Researcher: The target is an HD-GYP domain-containing protein from Deinococcus sp. 14RED07, possibly a single domain of it: SGGQSPVVVLAAEIALTHHERWDGQGYPQGLMGQEIPISGRIAAVADVLDALTSERPYKRAWMLPDALTEIHAQAGKQFDPQVVETLDHYLSRSCFEAGPRTISTDREKLG

The starting nanobody is: QVQLQESGGGLVQAGGSLRLSCAASGSTDNVREYGWYRQAPGKEREFVAGIIPNGSTDYADSVKGRFTISRDNDTVYLQMNSLKPEDTAVYYCAAEDLYGYDDDDDYVYWGQGTQVTVSS

The two are predicted to dock like this:
């Protein structure tokens, strides 16, 4: 509707498209490539990165390098390759700190 | 949909070994992690070992050095050496599907479990 705020419109766009795949094999519409709004393409990568690196009751968090390896393996398939490359550029500028799930931070693990 | 079938459980003396197998079938192309979990009577289900597509593995501290997870296509194994009575539990194979992470539904498929009993 024309009466909704820009934030609500963007959130709806992300919710509707973040399960689409760059290769067109996603859902609910099966959008392919640039048919997927850029917000949905970005959210897809961010959501998977967050899911892989976060702990849940039945899931161990991945180490960041392993999560990035998987995201790169899915470039051109699940993910927009340009979004994946942009992520690489962003992370290389954030210095070489060990990821949050490296062994050096395991002294007190809740859960 | 993914179906998991465990096998290889049983009764073994302390210090012994067992090898568990988990055969995965169905829509396995989207599975991004296989794992083993266990649940002893009166305790919560706990992580034992996991393996991801690039071959990287992770283990609970209590089993590190004694247990080895491995994968051959859609079959996942858990080699359990130097077994202790405290390893007694039902062992569950688990498969995680990346495409359901945004929902509050369970994104993990579970087998029915296989009993491992370690006697003194």
């Amino acid at each position: 509707s024309g009466g909704q705020s820009p934030v609500v419109v963007l959130a709806a766009e992300i919710a509707l498209t973040h399960h689409e795949r760059w290769d067109g094999q996603g859902y609910p519409q099966g959008l392919m490539g640039q048919e997927i709004p850029i917000s949905g393409r970005i959210a897809a990568v961010a959501d998977v990165l967050d899911a892989l690196t976060s702990e849940r009751p039945y899931k161990r968090a991945w180490m960041l390098p392993d999560a990035l390896t998987e995201i790169h393996a899915q470039a051109g398939k699940q993910f927009d390759p340009q979004v994946v490359e942009t992520l690489d550029h962003y992370l290389s500028r954030s210095c070489f700190e060990a990821g949050p799930r490296t062994i050096s931070t395991d002294r007190e693990k809740l859960g | 949909q993914v179906q998991l079938q465990e096998s290889g459980g049983g009764l073994v003396q302390a210090g012994g070994s067992l090898r568990l197998s988990c055969a995965a079938s169905g829509s396995t192309d989207n599975v991004r992690e296989y794992g083993w979990y266990r649940q002893a009577p009166g305790k919560e289900r706990e992580f034992v070992a996991g393996i991801i597509p690039n071959g990287s593995t992770d283990y609970a501290d209590s089993v590190k050095g004694r247990f080895t997870i491995s994968r051959d296509n859609d079959t996942v194994y858990l080699q359990m050496n130097s077994l202790k009575p405290e390893d007694t539990a039902v062992y569950y194979c688990a498969a995680e599907d990346l495409y359901g992470y945004d929902d509050d539904d369970d994104y993990v498929y579970w087998g029915q479990g296989t009993q491992v009993t370690v006697s003194s």

With each chain numbered sequentially, how does it sit?

Modeller: Every structure and binding effect here is a model's prediction, presumably a reasonable guess, and none is measured. The binder's Glu33, Ile52 and Pro53 gather around target Trp62. Its Arg32 forms a salt bridge with target Glu70, and Asn54 hydrogen-bonds to target Asp66. Framework residues Tyr37, Arg45 and Trp110 meet target Tyr58. In CDR3, Glu96 pairs with target Arg56, and Asp102 lies against target His19.

Researcher: What does p.Ile52Thr/p.Glu96Ala/p.Asp102Glu do, in CDR2 and CDR3?

Modeller: It is predicted to impair binding. Threonine offers less hydrophobic surface to target Trp62, alanine cannot pair with target Arg56, and glutamate lengthens a side chain that hydrogen-bonds to target His18. No reliable pose emerges, so these are only possible causes.

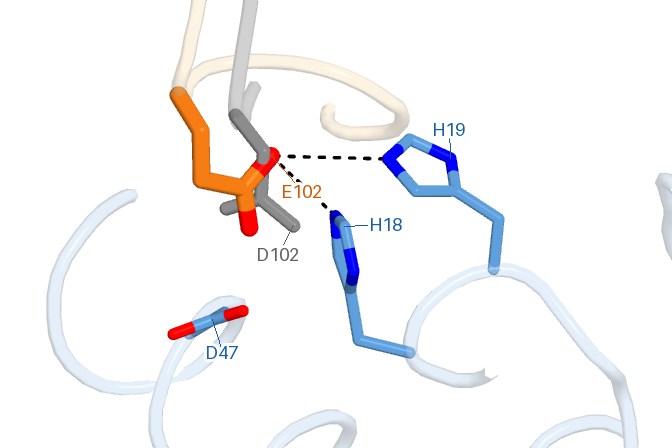
The p.Asp102Glu swap near target His18, His19 and Asp47, with the old side chain gray, the new one orange and target residues blue. Throughout, dashed lines are the polar contacts of just the one model drawn; only those that persist from model to model count as bonds in the text.

Researcher: And p.Arg32Ile/p.Ile52Val/p.Ser56Asn, in CDR1 and CDR2?

Modeller: Predicted affinity is lower, and the placement is uncertain. Isoleucine cannot keep the salt bridge to target Glu70, and valine may cover target Trp62 less well. The binder's Ser56 only grazes target Asp66 in the parent, which remains the starting design.

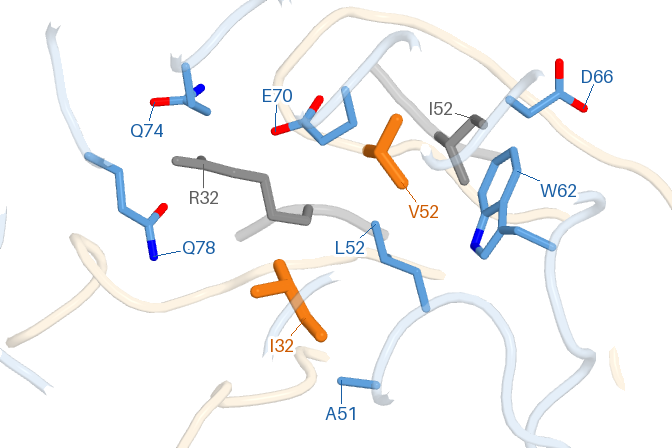
The p.Arg32Ile/p.Ile52Val swaps near target Trp62, Asp66 and Glu70.

Researcher: What about p.Ile52Leu/p.Asn54Ser/p.Glu96Asn?

Modeller: This variant is predicted to bind better and becomes the parent. The pose shifts, and the binder's Leu52 reaches target Glu70 as well as Trp62 and Asp66. Position 54 trades its bond to target Asp66 for side-chain and backbone hydrogen bonds to target Glu70, plus contact with Thr69. That may offset the lost salt bridges of binder positions 32 and 96, though no swap can be credited alone.

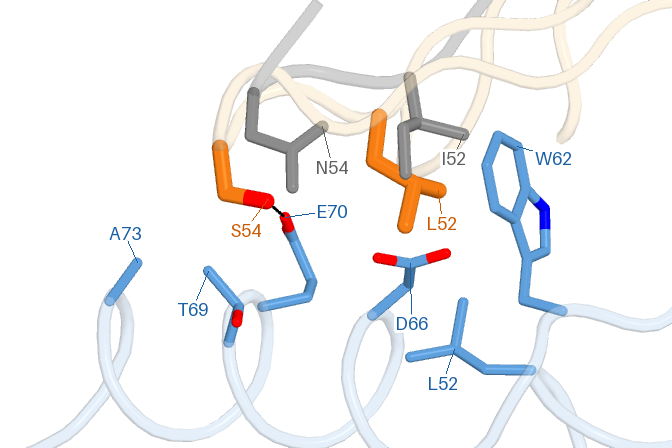
The p.Ile52Leu/p.Asn54Ser swaps beside target Trp62, Asp66, Thr69 and Glu70.

Researcher: How does p.Leu52Gly/p.Tyr99Trp/p.Tyr101Phe fare?

Modeller: The predicted effect is strongly negative, with no dependable pose. Glycine removes the side chain resting on target Trp62, a plausible cost. The CDR3 swaps stay aromatic but enlarge the ring against target Tyr27 and remove a hydroxyl from the one against target Ala51 and Arg56.

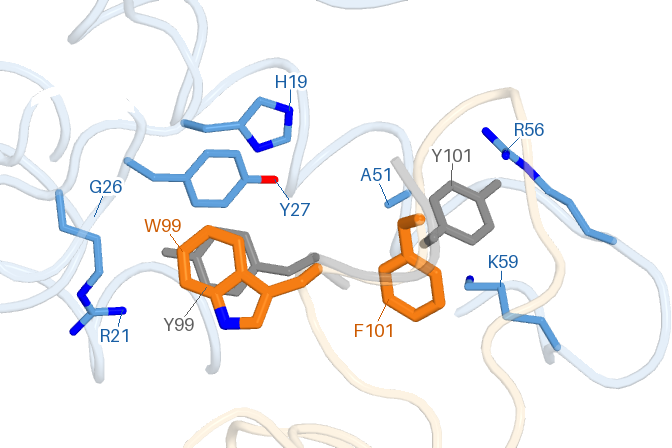
The p.Tyr99Trp/p.Tyr101Phe swaps, laid onto the parent's pose, near target Tyr27, Ala51 and Arg56.

Researcher: What happens with p.Arg32Ile/p.Leu52Ile/p.Tyr101Asp?

Modeller: Predicted binding is about unchanged, so the parent stays. In a shifted pose, both isoleucines lie against target Trp62, and the binder's Asn96 bonds to the backbone of target Tyr58. Meanwhile, binder position 101 lets go of the target, and Ser54 loses its bonds to target Glu70. Gains and losses seem to cancel.

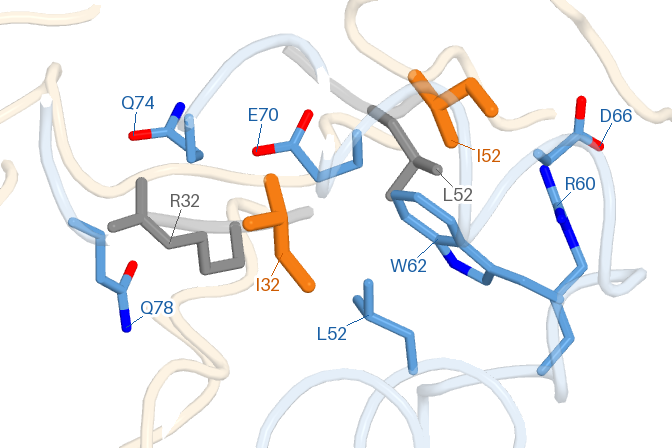
The p.Arg32Ile/p.Leu52Ile swaps near target Trp62, Asp66 and Glu70.

Researcher: And p.Leu52Asn/p.Pro53Glu/p.Thr57Tyr, all in CDR2?

Modeller: It is predicted to diminish binding sharply. Asparagine puts a polar amide where leucine covers target Trp62, and glutamate brings a like charge toward target Glu70, where the proline rests. Tyrosine adds bulk at a position that just brushes target Trp62. Without a trustworthy pose, repulsion and poorer packing are conjecture.

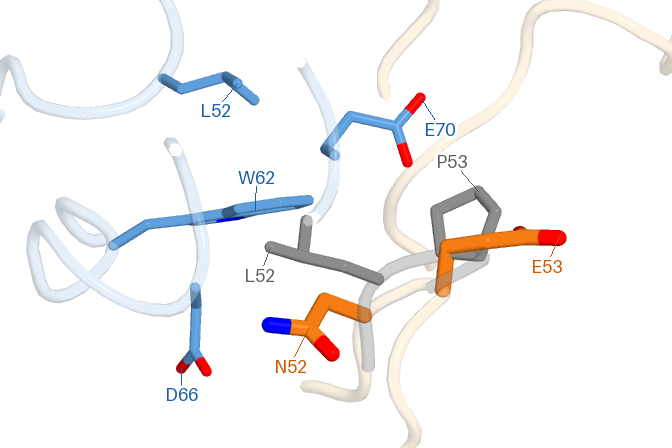
The p.Leu52Asn/p.Pro53Glu swaps near target Trp62, Asp66 and Glu70.

Researcher: What comes of p.Arg32Ser/p.Tyr101Asp/p.Tyr107Glu?

Modeller: The predicted effect is neutral, and the swaps are not kept. Binder position 32 is marginal here with either side chain. Neither new acid holds a contact, so the packing on target Ala51 and Arg56 goes, as does a hydrogen bond to the backbone of target Pro57. The binder's Tyr99 picks up target Val48, which may compensate.

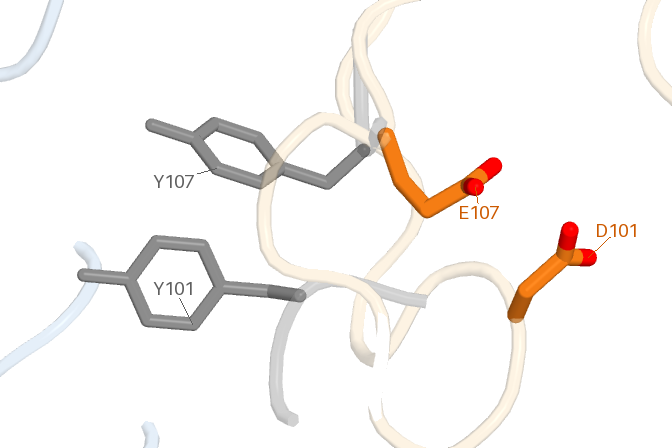
The p.Tyr101Asp/p.Tyr107Glu swaps, with the parent laid onto the new pose and no target residue close enough to draw.

Researcher: How about p.Glu33Arg/p.Asp58Tyr/p.Asp102Lys?

Modeller: Predicted affinity is much lower, and the model finds no convincing placement. The binder gives up Glu33's hydrogen bond to target Trp62 and Asp58's salt bridge to target Arg60. Lysine might relieve the repulsion between binder Asp102 and target Asp47, but so much added positive charge may be unwelcome near the target's Lys59 and Arg60.

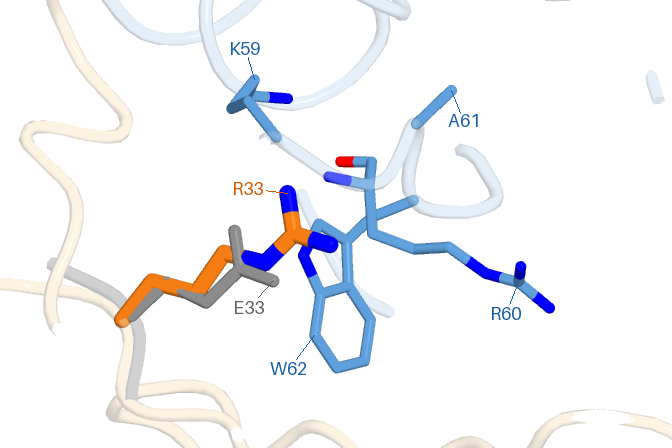
The p.Glu33Arg swap, laid onto the parent's pose, near target Lys59, Arg60 and Trp62.

Researcher: And p.Arg32Tyr/p.Gly50Asp/p.Leu52Pro?

Modeller: That variant is predicted to bind far worse, with its pose unresolved. Proline could distort the CDR2 backbone while giving up leucine's cover of target Trp62. Aspartate adds charge where the binder's Gly50 skims that same ring, and tyrosine replaces an arginine that makes little contact.

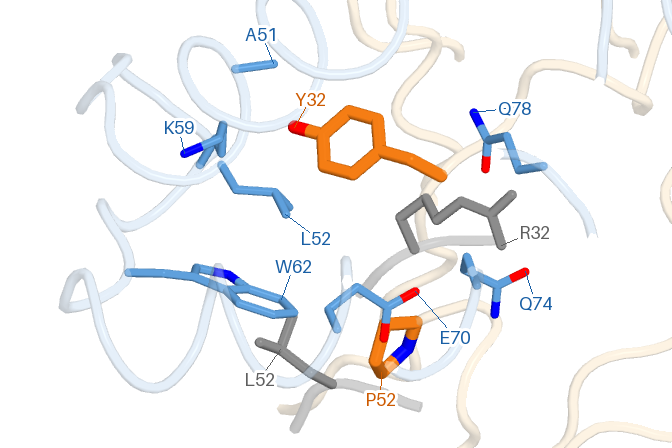
The p.Arg32Tyr/p.Leu52Pro swaps near target Leu52, Trp62 and Glu70.

Researcher: What does p.Leu52Arg/p.Leu98Gly/p.Tyr101Leu do?

Modeller: It is predicted to boost binding greatly and becomes the parent. The binder's Arg52 still lies on target Trp62 and adds a salt bridge to Asp66, so a long chain with a charged tip appears to suit both. Its Leu101 settles on target Asp47 and Val48 in place of Ala51 and Arg56. Gly98 sheds a side chain that was hardly used, perhaps freeing CDR3 to rearrange.

As the pose shifts, binder Arg32 regains target Glu70, binder Tyr59 hydrogen-bonds through its backbone to target Arg60, and Asn96 bonds to the backbone of target Tyr58. Binder Glu33 loses its hydrogen bond to target Trp62. The credit belongs to the swaps jointly.

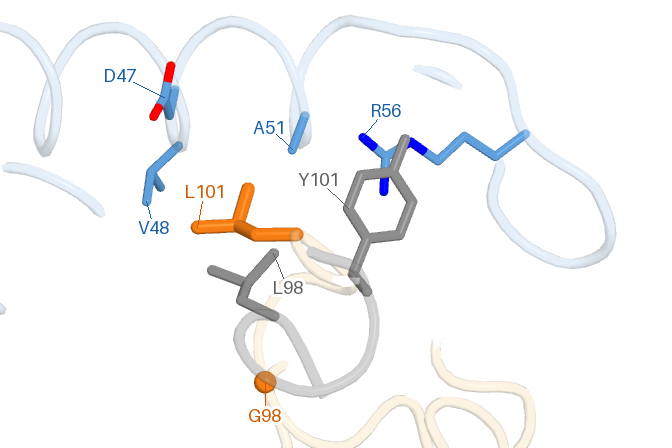
The p.Leu98Gly/p.Tyr101Leu swaps near target Asp47, Val48, Ala51 and Arg56.

Researcher: What about p.Arg52Lys/p.Tyr99Ile/p.Tyr107Asp?

Modeller: Binding is predicted to be severely impaired. Lysine keeps the charge and still touches target Trp62 and Asp66, but the salt bridge is gone. The parent's Tyr99 spans target Val48, Leu52 and Glu70, hydrogen-bonding to Glu70 and, through its own backbone, to Arg56. Isoleucine retains only Val48. Binder position 107 loses just a faint contact, and a new salt bridge from binder Asp103 to target Arg56 apparently cannot make up the losses.

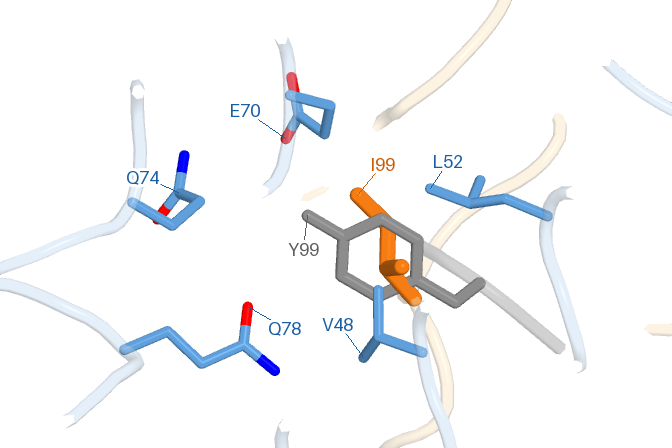
The p.Tyr99Ile swap near target Val48, Leu52 and Glu70.

Researcher: And p.Arg32Lys/p.Tyr59Glu/p.Tyr99Met?

Modeller: The predicted effect is heavily negative, and no pose is credible. Methionine lacks the ring and hydroxyl that tyrosine presents to target Glu70, and lysine may not reproduce arginine's salt bridge to that same acid. Binder Tyr59 meets target Arg60 through its backbone, so the contacts say little about that swap.

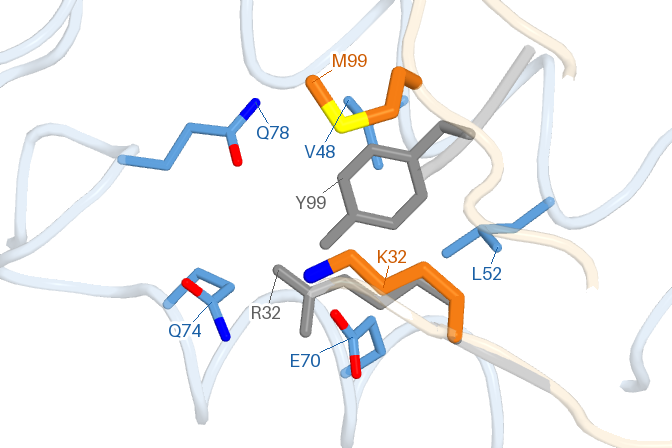
The p.Arg32Lys/p.Tyr99Met swaps, laid onto the parent's pose, near target Val48, Leu52 and Glu70.

Researcher: How does p.Ser54Phe/p.Tyr99Trp/p.Val108Ile fare?

Modeller: It is predicted to bind worse, despite broader packing. Phenylalanine covers target Thr69, Glu70 and Ala73, isoleucine meets target Tyr58, and tryptophan extends to target Gln74 and Gln78, hydrogen-bonding to the latter. However, position 99 loses its bonds to target Glu70 and Arg56, and binder Asp102 leaves target His19 for a salt bridge with Arg56. The original hydrogen bonds may be worth more than the added surface.

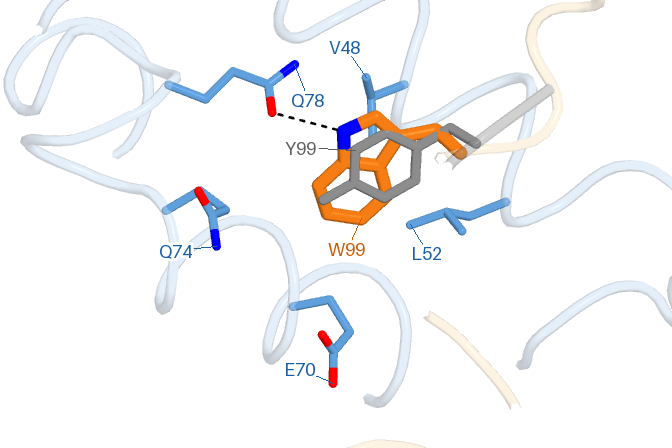
The p.Tyr99Trp swap among target Val48, Leu52, Glu70, Gln74 and Gln78.

Researcher: What happens with p.Arg32Trp/p.Glu33Gln/p.Asn96Gly?

Modeller: Predicted affinity is far lower, with no settled pose to inspect. Tryptophan cannot form a salt bridge with target Glu70, and glycine has no side chain to bond with the backbone of target Tyr58. Glutamine looks the milder change, neutralizing a residue that rests on target Trp62.

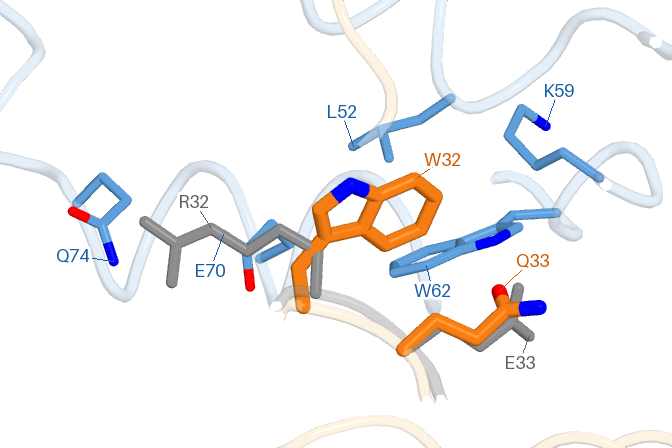
The p.Arg32Trp/p.Glu33Gln swaps, laid onto the parent's pose, near target Trp62 and Glu70.

Researcher: And p.Asp58Ile/p.Tyr99Leu/p.Gly100Glu?

Modeller: These swaps are predicted to diminish binding substantially, and the placement is unreliable. Isoleucine forfeits the salt bridge to target Arg60, and leucine has no hydroxyl for target Glu70. The binder's Gly100 bonds through its backbone to target Arg56, in a conformation that a side chain might disturb.

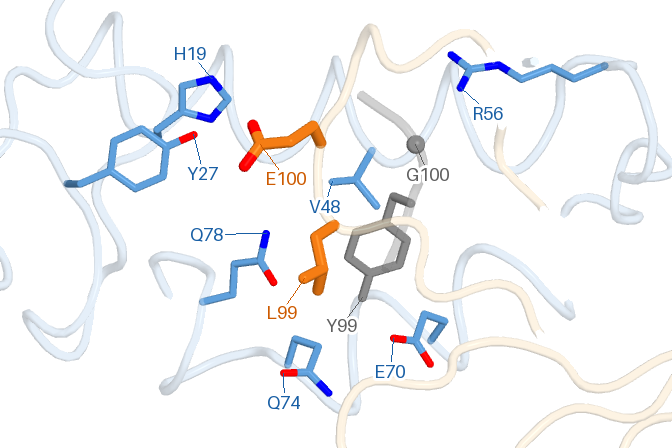
The p.Tyr99Leu/p.Gly100Glu swaps, laid onto the parent's pose, near target Val48, Arg56 and Glu70.

Researcher: What does p.Glu33Ile/p.Arg52Leu/p.Asn96Leu do?

Modeller: The predicted effect is negative. The pose shifts, and binder Leu52 lies against target Leu52, Trp62 and Glu70, with no salt bridge to Asp66. Binder Ile33 and Leu96 both rest on target Lys59, abandoning Trp62 and the Tyr58 backbone respectively. Binder Arg32 loses target Glu70 and ends up near the like-charged Arg21. Hydrophobic contact seems a poor substitute for these polar pairings.

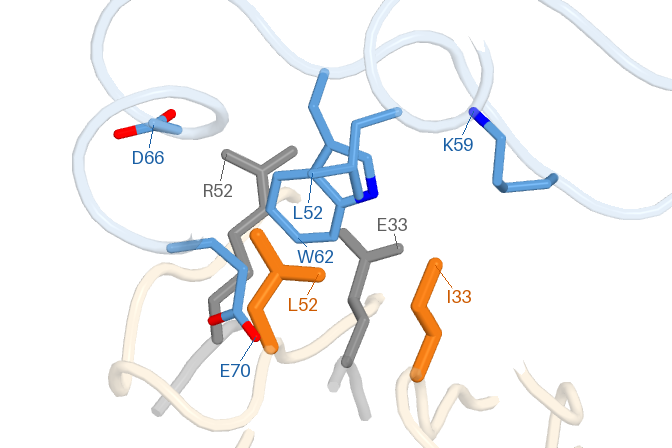
The p.Glu33Ile/p.Arg52Leu swaps near target Lys59, Trp62, Asp66 and Glu70.

Researcher: Which design comes out best overall?

Modeller: The one carrying p.Ile52Arg/p.Asn54Ser/p.Glu96Asn/p.Leu98Gly/p.Tyr101Leu. It is predicted to bind far better than the start, with moderate confidence in its interface: QVQLQESGGGLVQAGGSLRLSCAASGSTDNVREYGWYRQAPGKEREFVAGIRPSGSTDYADSVKGRFTISRDNDTVYLQMNSLKPEDTAVYYCAANDGYGLDDDDDYVYWGQGTQVTVSS

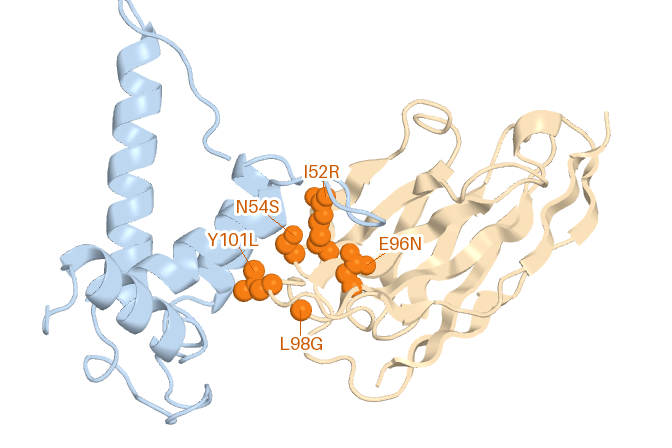
The whole final complex, with the target pale blue, the binder pale orange and side chains that differ from the start as orange spheres.

Researcher: So what does this target want from a binder?

Modeller: The predictions favor positive charge facing the target's helical acids: binder Arg32 for Glu70, and Arg52 for Asp66 while also covering Trp62. Along the target's loop, they favor an acid at binder position 58 for Arg60, an amide at 96 for the Tyr58 backbone, and framework Tyr37, Arg45 and Trp110 around that tyrosine. In CDR3, they favor Tyr99 for packing on target Val48 and Leu52 while bonding to Glu70, glycines on either side, Leu101 against target Val48, and Asp102 for target His19.

They disfavor small residues or proline at binder position 52, replacing Tyr99, and exchanging polar pairings for hydrophobic bulk. Since every variant combines swaps, each preference for a single position remains an inference.